# Antibody Fv variants against a DUF3168 domain-containing protein

This site on a DUF3168 domain-containing protein mixes hydrophobic helical side chains with polar loops and basic residues. An antibody must cover the nonpolar surface while giving the neighboring polar groups either partners or access to water. All structures and binding outcomes here are computed, not measured.

Target sequence: MTAEWEAFKARLGGHLVTANKVFPIVRKDGTGTVRTNYIVAKSAPPDRLDDGRAAGYQVPDSDKRFTFDVRIITTAADGLDIWMRAVFTQVLGHRLVVPGRRCTPIELVQNVEEGDGYDRAADLYYRDLSFRFWSRRGETP

Starting Fv: VH: QVQLQESGPGLVKPSQTLSLTCSFSGFSLSTPLVFVGWIRQPSGKGLEWLAYIDDEDDEVYNPSLKSRLTISKDTSKNQVSLKITSVTAADTAVYFCARSYNEYPDYWGQGTLVTVSS VL: DIQMTQSTSSLSASVGDRVTITCRASQRIHNHLAWYQQKPGKAVKLLIYYANKLESGVPSRFSGSGSGTDYTLTISSLQQEDFATYFCQQYWRVPLTFGQGTKLEIK

In silico complex, binder last:
């Protein structure tokens, strides 16, 4: 678990709509997948760059690039846009506050094609989003 | 027309449980992203948000008071209720019911005064 | 928690005056700020949302401005019915928090 992940998770679930709705895995109970609106997102290590030596866990003060995957799950197809807007409001274009780090604005990864889907067995709709930012030594200005 | 009206006991003795009911019209609790809940104002002081409940029974509480609060709803009656346990004089306030559509309180009731007194 | 501060608790003004009321957040709230009007015994009324957008049915003499941590409500030409308490509220993060209010009184 990184401080960047904790800040991202706190931001993601900090809105009235998203409060208590961020989970690390698909929600299940004794009868199977829970049919409700929510968000799946979990901790991820910083991305490894092409050479692998400039970023990652191995160099604590290094510049790090984080990519966090988020799945929006809704009970109705038109809910995907409503919930995506709430997520974007909280994270897109904003800088995380992490002590000792200077974070760049969070960006949407544009190469995520066909992010929408439908789980027929669970009768749930979903949209996959990926968010990316750099974390550098310093303090966010 | 969206309307909300609070109903409460007026007086409550210390250590007892305060129960409030909000009755509303002009919208449904089954509407996606609609929240209904409670905001209070002690005499001469600022407003304090207490709790919201949404269309999927998600309960969002002010962390400073969470251990004493219970919010519930009855969708068929268009009602939302709040309980506050172990009340003290600090809980004397005007209590407002309010609605939000996903973001901020856009419709409020007139408020009901609750006094905690021996 | 995000603390909202209205440094002026009361303000005296005359009909026709231009009035400004200020609100400061303890951290950036990204224009997620609303302004409300409160009169005794009446339902609280939303005036401004997203810092500068006028709610439907609110007179155009009301306007909002600001960014980051500092926000203002302006009444361009004060009317008799505008004497009330005004407060700001942030909705950037839960818990939702309010300013202490600014009471606008007849001079």
């Amino acid at each position: 678990m990184t401080a960047e992940w904790e800040a991202f998770k706190a931001r993601l679930g900090g809105h009235l709509v998203t409060a208590n709705k961020v989970f690390p895995i698909v929600r299940k109970d004794g009868t199977g997948t829970v049919r409700t609106n929510y968000i799946v997102a979990k901790s991820a290590p910083p991305d490894r760059l092409d050479d692998g030596r400039a970023a990652g866990y191995q160099v604590p003060d290094s510049d790090k690039r984080f990519t966090f995957d988020v799945r929006i799950i809704t009970t109705a197809a038109d809910g995907l846009d409503i919930w995506m807007r709430a997520v974007f409001t909280q994270v897109l274009g904003h800088r995380l506050v992490v002590p000792g780090r200077r974070c760049t604005p969070i960006e949407l990864v544009q190469n995520v094609e066909e992010g929408d889907g439908y789980d027929r067995a669970a009768d749930l709709y979903y949209r996959d989003l990926s968010f990316r930012f750099w974390s550098r030594r310093g303090e966010t200005p | 027309q969206v309307q909300l009206q609070e109903s409460g006991p007026g007086l409550v003795k210390p250590s007892q449980t305060l129960s409030l009911t909000c009755s509303f019209s002009g919208f449904s609790l089954s509407t996606p992203l609609v929240f209904v809940g409670w905001i209070r104002q002690p005499s001469g002081k600022g407003l304090e948000w207490l709790a919201y409940i949404d269309d999927e029974d998600d309960e969002v509480y002010n962390p400073s008071l969470k251990s004493r609060l219970t919010i519930s709803k009855d969708t068929s009656k268009n009602q939302v209720s709040l309980k506050i346990t172990s009340v003290t004089a600090a809980d004397t306030a005007v209590y407002f019911c309010a609605r939000s559509y996903n973001e901020y309180p856009d419709y409020w009731g007139q408020g009901t005064l609750v006094t905690v007194s021996s | 928690d995000i603390q909202m501060t209205q440094s002026t608790s009361s303000l005296s003004a005359s009909v026709g005056d231009r009035v400004t009321i200020t609100c400061r957040a303890s951290q950036r709230i990204h224009n997620h700020l609303a302004w409300y009007q409160q009169k005794p015994g009446k339902a609280v009324k939303l005036l401004i949302y997203y810092a500068n957008k006028l709610e439907s049915g609110v007179p155009s003499r009301f306007s909002g401005s600001g960014s980051g941590t500092d926000y203002t409500l302006t009444i361009s030409s004060l009317q008799q019915e505008d004497f009330a308490t005004y407060f700001c509220q942030q909705y950037w993060r839960v818990p939702l928090t309010f300013g202490q209010g600014t009471k606008l009184e007849i001079k």

Numbering is sequential along each chain. Each design is compared with the parent sequence, the best one up to that point.

## 1. Heavy-chain F35Y

Against the parent sequence, heavy-chain F35Y is predicted to leave the Fv a far poorer binder. Phe35, in CDR-H1, rests against target Leu16, whereas the variant has no reliable placement on the target. Tyrosine adds only a hydroxyl, which suggests that this spot lacks the room or the polar partner for one.

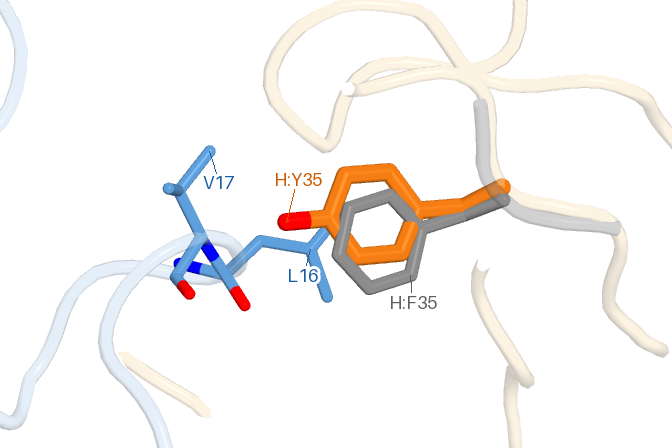
Heavy-chain F35Y is overlaid on the parent pose beside target Leu16 and Val17, with the old side chain gray, the new one orange and target residues blue. Dashes in these pictures mark polar contacts in a single prediction; the text counts only contacts that most of the models share.

## 2. Light-chain Y91P

The light-chain Y91P variant is expected to lose much of its affinity. Tyr91, in CDR-L3, only grazes target His15, and the proline variant yields no dependable complex. So slight a contact does not explain the loss. Proline may instead distort the loop by restricting its backbone and removing a supporting ring.

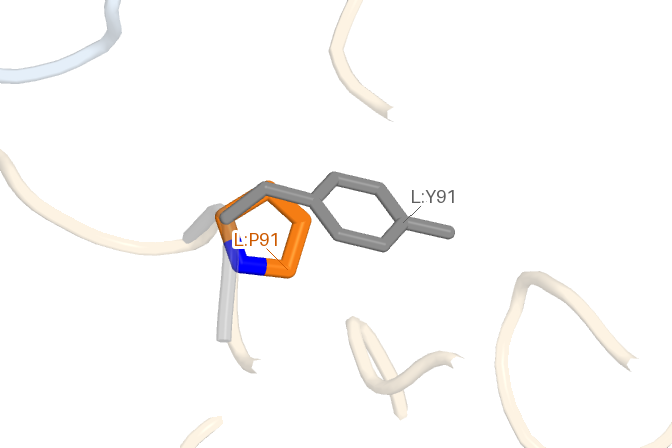
Light-chain Y91P is shown with no target residue near enough to draw.

## 3. Heavy-chain F35L/light-chain R93T

What heavy-chain F35L/light-chain R93T produces is much weaker predicted binding. In the parent sequence, heavy-chain Phe35 meets target Leu16, and Arg93 of CDR-L3 lies near the like charge of target Arg11. The variant cannot be placed with confidence. Any relief of repulsion is apparently outweighed by losing the aromatic ring, the long arginine side chain, or both.

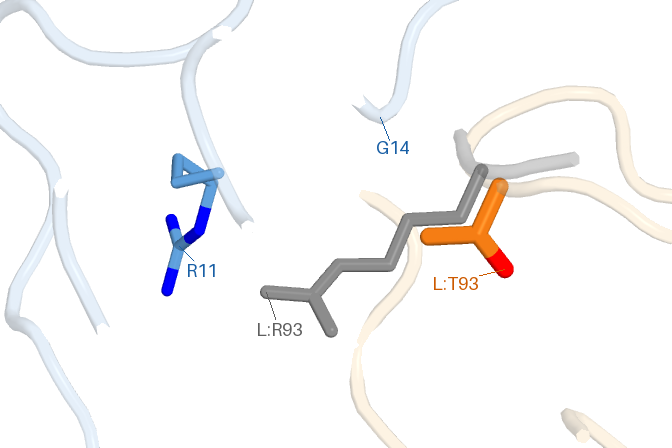
Light-chain R93T is overlaid on the parent pose beside target Arg11 and Gly14.

## 4. Heavy-chain L33G/light-chain V94A

Heavy-chain L33G/light-chain V94A is predicted to make the Fv a far poorer binder. Leu33, in CDR-H1, contacts target Val17, Ile82 and Trp83. Val94, in CDR-L3, touches target Leu16 and shares a backbone hydrogen bond with target Gly14. The variant's binding geometry is unresolved. Both mutations remove nonpolar surface, a plausible cause, although their effects cannot be separated.

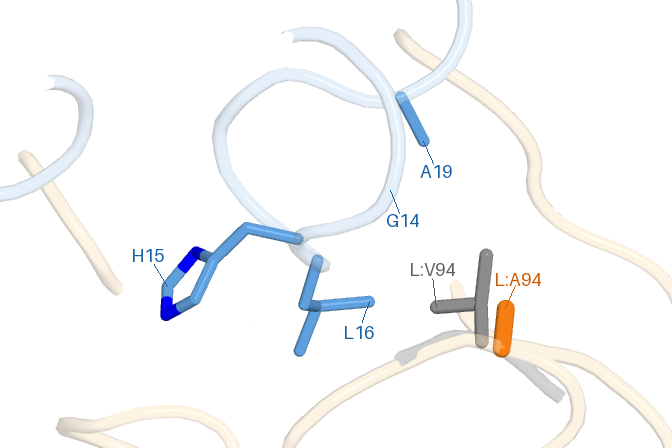
Light-chain V94A is overlaid on the parent pose beside target Gly14, His15, Leu16 and Ala19.

## 5. Heavy-chain N102T/light-chain H30E

The heavy-chain N102T/light-chain H30E variant is expected to gain a great deal of affinity. In CDR-H3, Asn102 only brushes target His15, Leu16, Val17 and Arg85, whereas Thr102 settles against Val17. In CDR-L1, Glu30 keeps the packing of His30 against target His94 but loses the hydrogen bond. The salt bridge from heavy-chain Glu103 to target Arg85 also disappears, as does the packing of light-chain Trp92 against target Gln90.

Threonine's methyl group may suit the hydrophobic surface better than an amide, but neither mutation is tested alone. Both enter the parent sequence.

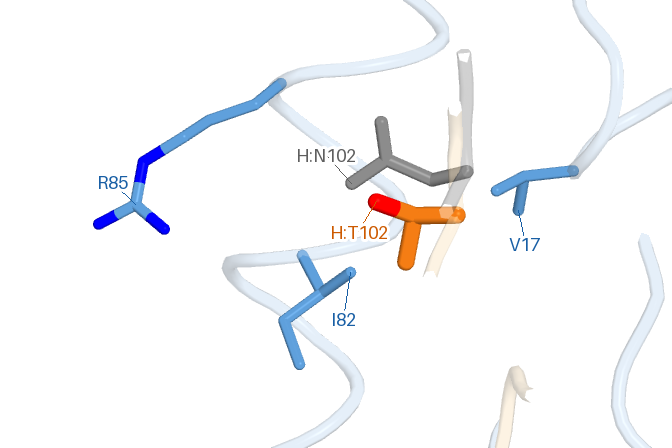
Heavy-chain N102T is shown with target Val17, Ile82 and Arg85.

## 6. Heavy-chain E56H/T102L

Heavy-chain E56H/T102L produces much weaker modelled binding. Glu56, in CDR-H2, forms a salt bridge with target Lys21 and hydrogen bonds with target Asn37, while heavy-chain Thr102 contacts target Val17. No trustworthy complex emerges for the variant. Histidine gives up the negative charge, and leucine may fit poorly in threonine's place; either could be responsible.

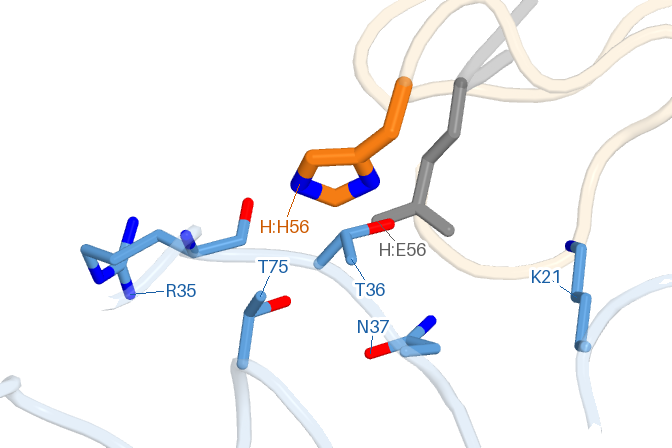
Heavy-chain E56H is shown with target Lys21, Arg35, Thr36, Asn37 and Thr75.

## 7. Heavy-chain L33M/E103W

Against the parent sequence, heavy-chain L33M/E103W is predicted to leave a far poorer binder. Heavy-chain Leu33 lies against target Val17 and Ile82, and Glu103 of CDR-H3 now only skims target His15 and Leu16. The variant's contacts are too uncertain to read. A bulky indole may crowd the interface, though this pair alone cannot exclude an effect of methionine.

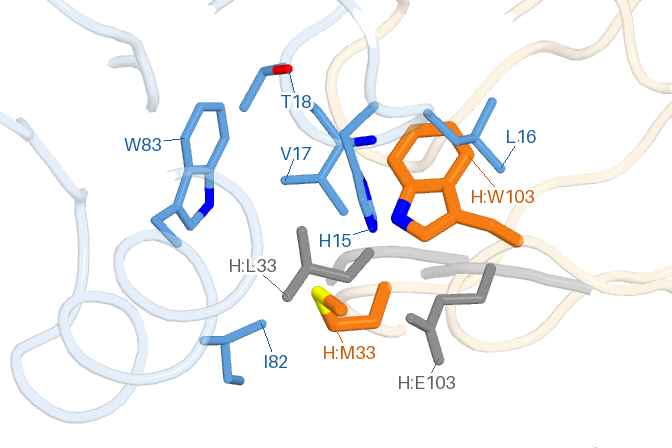
Heavy-chain L33M/E103W is overlaid on the parent pose beside target His15, Leu16, Val17, Thr18, Ile82 and Trp83.

## 8. Light-chain E30Y/R93E

The light-chain E30Y/R93E variant is expected to lose affinity sharply. In the parent light chain, Glu30 contacts target His94, and Arg93 leans on target Arg11 despite their shared charge. The variant finds no convincing orientation. Charge reversal looks attractive beside an arginine, but it may sacrifice useful packing, or the larger tyrosine may be the obstacle.

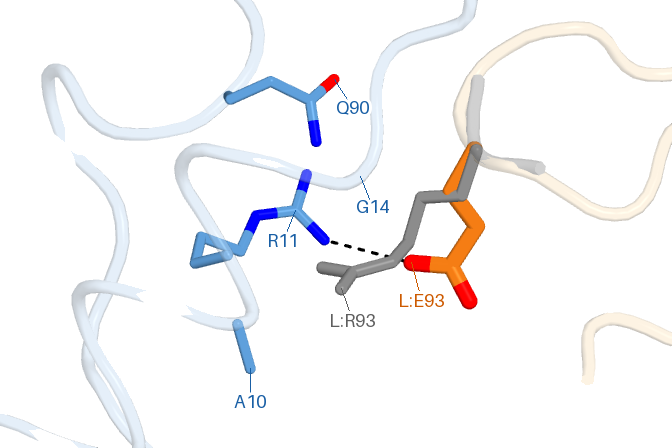
Light-chain R93E is shown with target Ala10, Arg11, Gly14 and Gln90.

## 9. Heavy-chain D58Q/light-chain H32N

What heavy-chain D58Q/light-chain H32N produces is weaker predicted binding. In CDR-H2, Gln58 retains the contact of Asp58 with target Lys21 but not its hydrogen bond to target Asn20. In CDR-L1, Asn32 loses the faint contact of His32 with target Thr89. The missing hydrogen bond is a plausible cost, although either mutation may contribute.

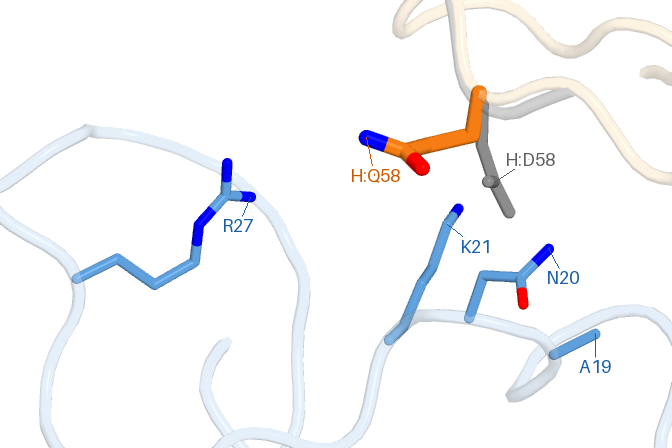
Heavy-chain D58Q is shown with target Ala19, Asn20, Lys21 and Arg27.

## 10. Heavy-chain E103V

Heavy-chain E103V is predicted to leave the Fv a far poorer binder than the parent sequence. The glutamate makes only marginal contact with target His15 and Leu16, and the variant has no reliable bound arrangement. Contacts do not explain the loss. A nonpolar, beta-branched residue here may disturb the shape or solvation of CDR-H3.

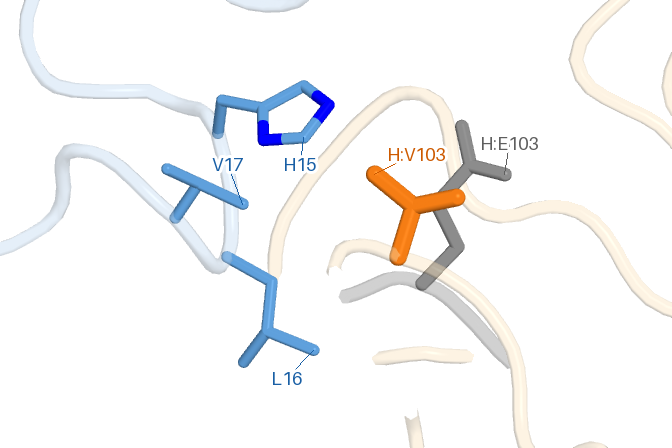
Heavy-chain E103V is shown with target His15, Leu16 and Val17.

## 11. Heavy-chain T102V/light-chain V94L

The heavy-chain T102V/light-chain V94L variant is expected to gain affinity. Heavy-chain Val102 keeps the contact with target Val17 and adds Ile82. Light-chain Leu94 preserves the backbone hydrogen bond to target Gly14 and extends its packing from Leu16 to Gly14 and His15. Heavy-chain Leu33 also regains target Trp83, and light-chain Arg93 reaches target Gly14.

Exchanging a hydroxyl for a methyl and lengthening an aliphatic side chain probably improve nonpolar coverage, with the credit belonging to the pair. Both mutations are carried forward.

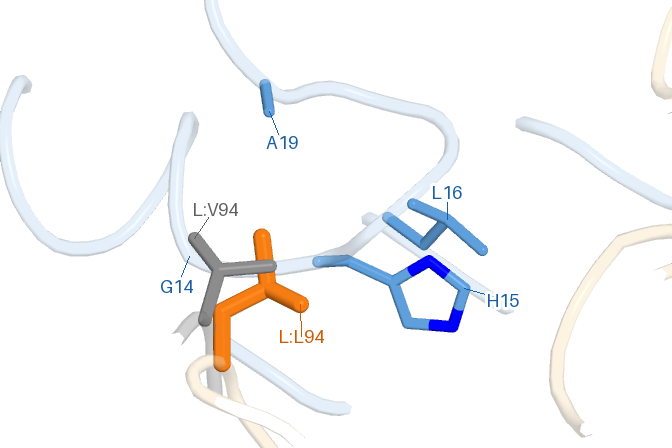
Light-chain V94L is shown with target Gly14, His15, Leu16 and Ala19.

## 12. Heavy-chain L33M/E103S

Heavy-chain L33M/E103S produces essentially unaltered computed binding. On the heavy chain, Met33 keeps target Val17 and Ile82 but loses Trp83, Ser103 merely grazes target Leu16, and Phe35 gains target Val17. Heavy-chain Glu56 loses its hydrogen bonds to target Asn37, and light-chain Arg93 parts from target Gly14.

Methionine is tolerated here, which points to tryptophan as the likelier problem in design 7. Heavy-chain position 103 may prefer a polar residue without needing a charge. The parent sequence is retained.

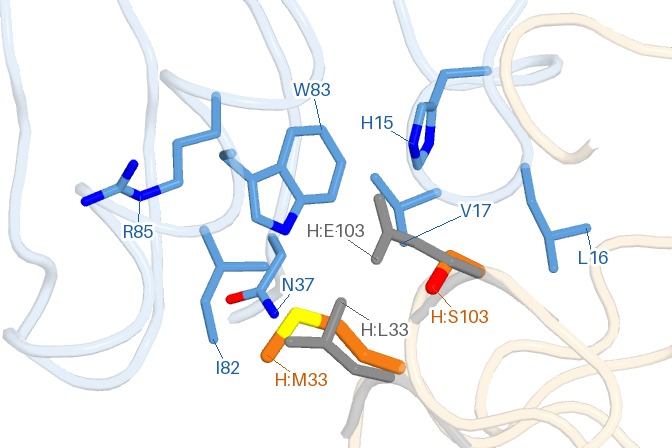
Heavy-chain L33M/E103S is shown with target His15, Leu16, Val17, Asn37, Ile82, Trp83 and Arg85.

## 13. Heavy-chain V60I

Against the parent sequence, heavy-chain V60I is predicted to leave the Fv a better binder. Val60, in CDR-H2, touches target Leu16 and Ala19, whereas Ile60 touches only Ala19. These contacts do not account for the gain, though the extra carbon may subtly adjust the fit nearby. The mutation joins the parent sequence.

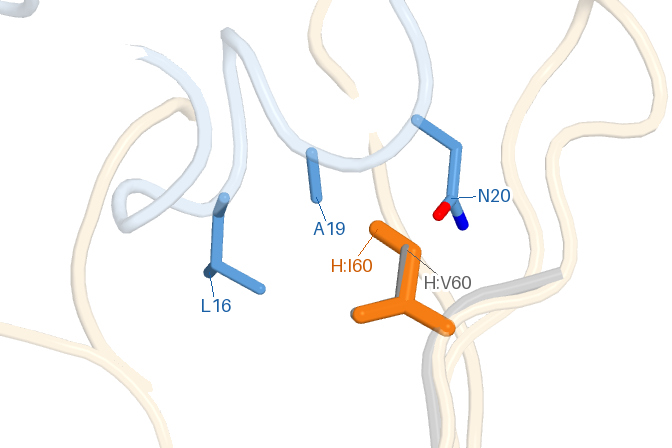
Heavy-chain V60I is shown with target Leu16, Ala19 and Asn20.

## 14. Heavy-chain E56N/light-chain R93W

The heavy-chain E56N/light-chain R93W variant is expected to lose much of its affinity. Heavy-chain Asn56 hydrogen-bonds to target Thr36 but lacks glutamate's salt bridge to Lys21 and bonds to Asn37. Light-chain Arg93 in the parent sequence hydrogen-bonds to target Gln90 and the backbone of Ala10 and Arg11, whereas Trp93 only rests against the latter two.

Heavy-chain Asp58 trades its hydrogen bond to target Asn20 for a salt bridge with Lys21, and light-chain His32 packs against target Thr89. These gains apparently cannot replace the polar interactions lost at the two mutated sites.

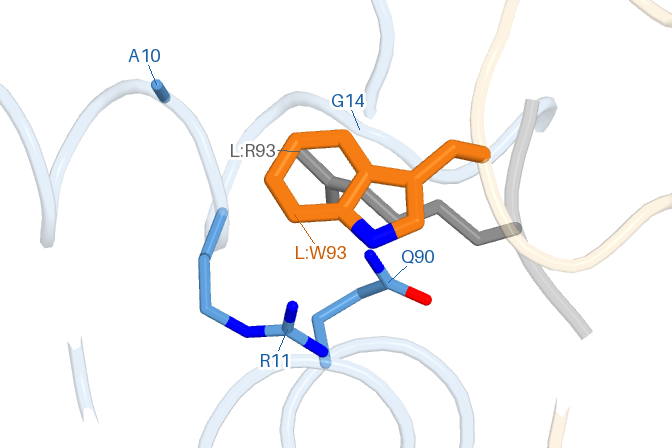
Light-chain R93W is shown with target Ala10, Arg11, Gly14 and Gln90.

## Overall result and target preferences

Design 13 ranks highest, carrying heavy-chain V60I/N102V and light-chain H30E/V94L relative to the start. Its interface is modelled with confidence, and its predicted binding is far better than that of the starting Fv.

Final Fv: VH: QVQLQESGPGLVKPSQTLSLTCSFSGFSLSTPLVFVGWIRQPSGKGLEWLAYIDDEDDEIYNPSLKSRLTISKDTSKNQVSLKITSVTAADTAVYFCARSYVEYPDYWGQGTLVTVSS VL: DIQMTQSTSSLSASVGDRVTITCRASQRIENHLAWYQQKPGKAVKLLIYYANKLESGVPSRFSGSGSGTDYTLTISSLQQEDFATYFCQQYWRLPLTFGQGTKLEIK

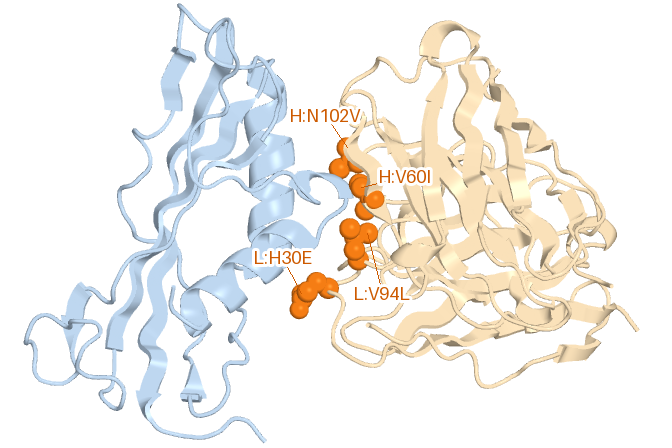
The whole final complex shows the target in pale blue and the Fv in pale orange, with side chains that differ from the start as orange spheres.

The predictions favor closely fitted hydrophobic side chains around target Leu16, Val17, Ala19 and Ile82. These come from heavy-chain Phe35 and Tyr52, the aliphatic heavy-chain Leu33, Ile60 and Val102, and light-chain Leu94. Beside this core, they favor acidic heavy-chain residues at 54, 56 and 58, facing target Asn20, Lys21 and Asn37. On the light chain, Trp92 covers target Thr89, and Arg93 supplies hydrogen bonds despite the nearby positive charge. Light-chain Glu30 is supported only as part of a pair.

Single mutations argue against tyrosine at heavy-chain 35, valine at heavy-chain 103 and proline at light-chain 91, the last two at positions with little direct target contact. Paired mutations argue, less specifically, against shrinking the hydrophobic core, neutralizing heavy-chain 56 or 58, placing tryptophan at heavy-chain 103, and replacing light-chain Arg93 on the basis of charge alone.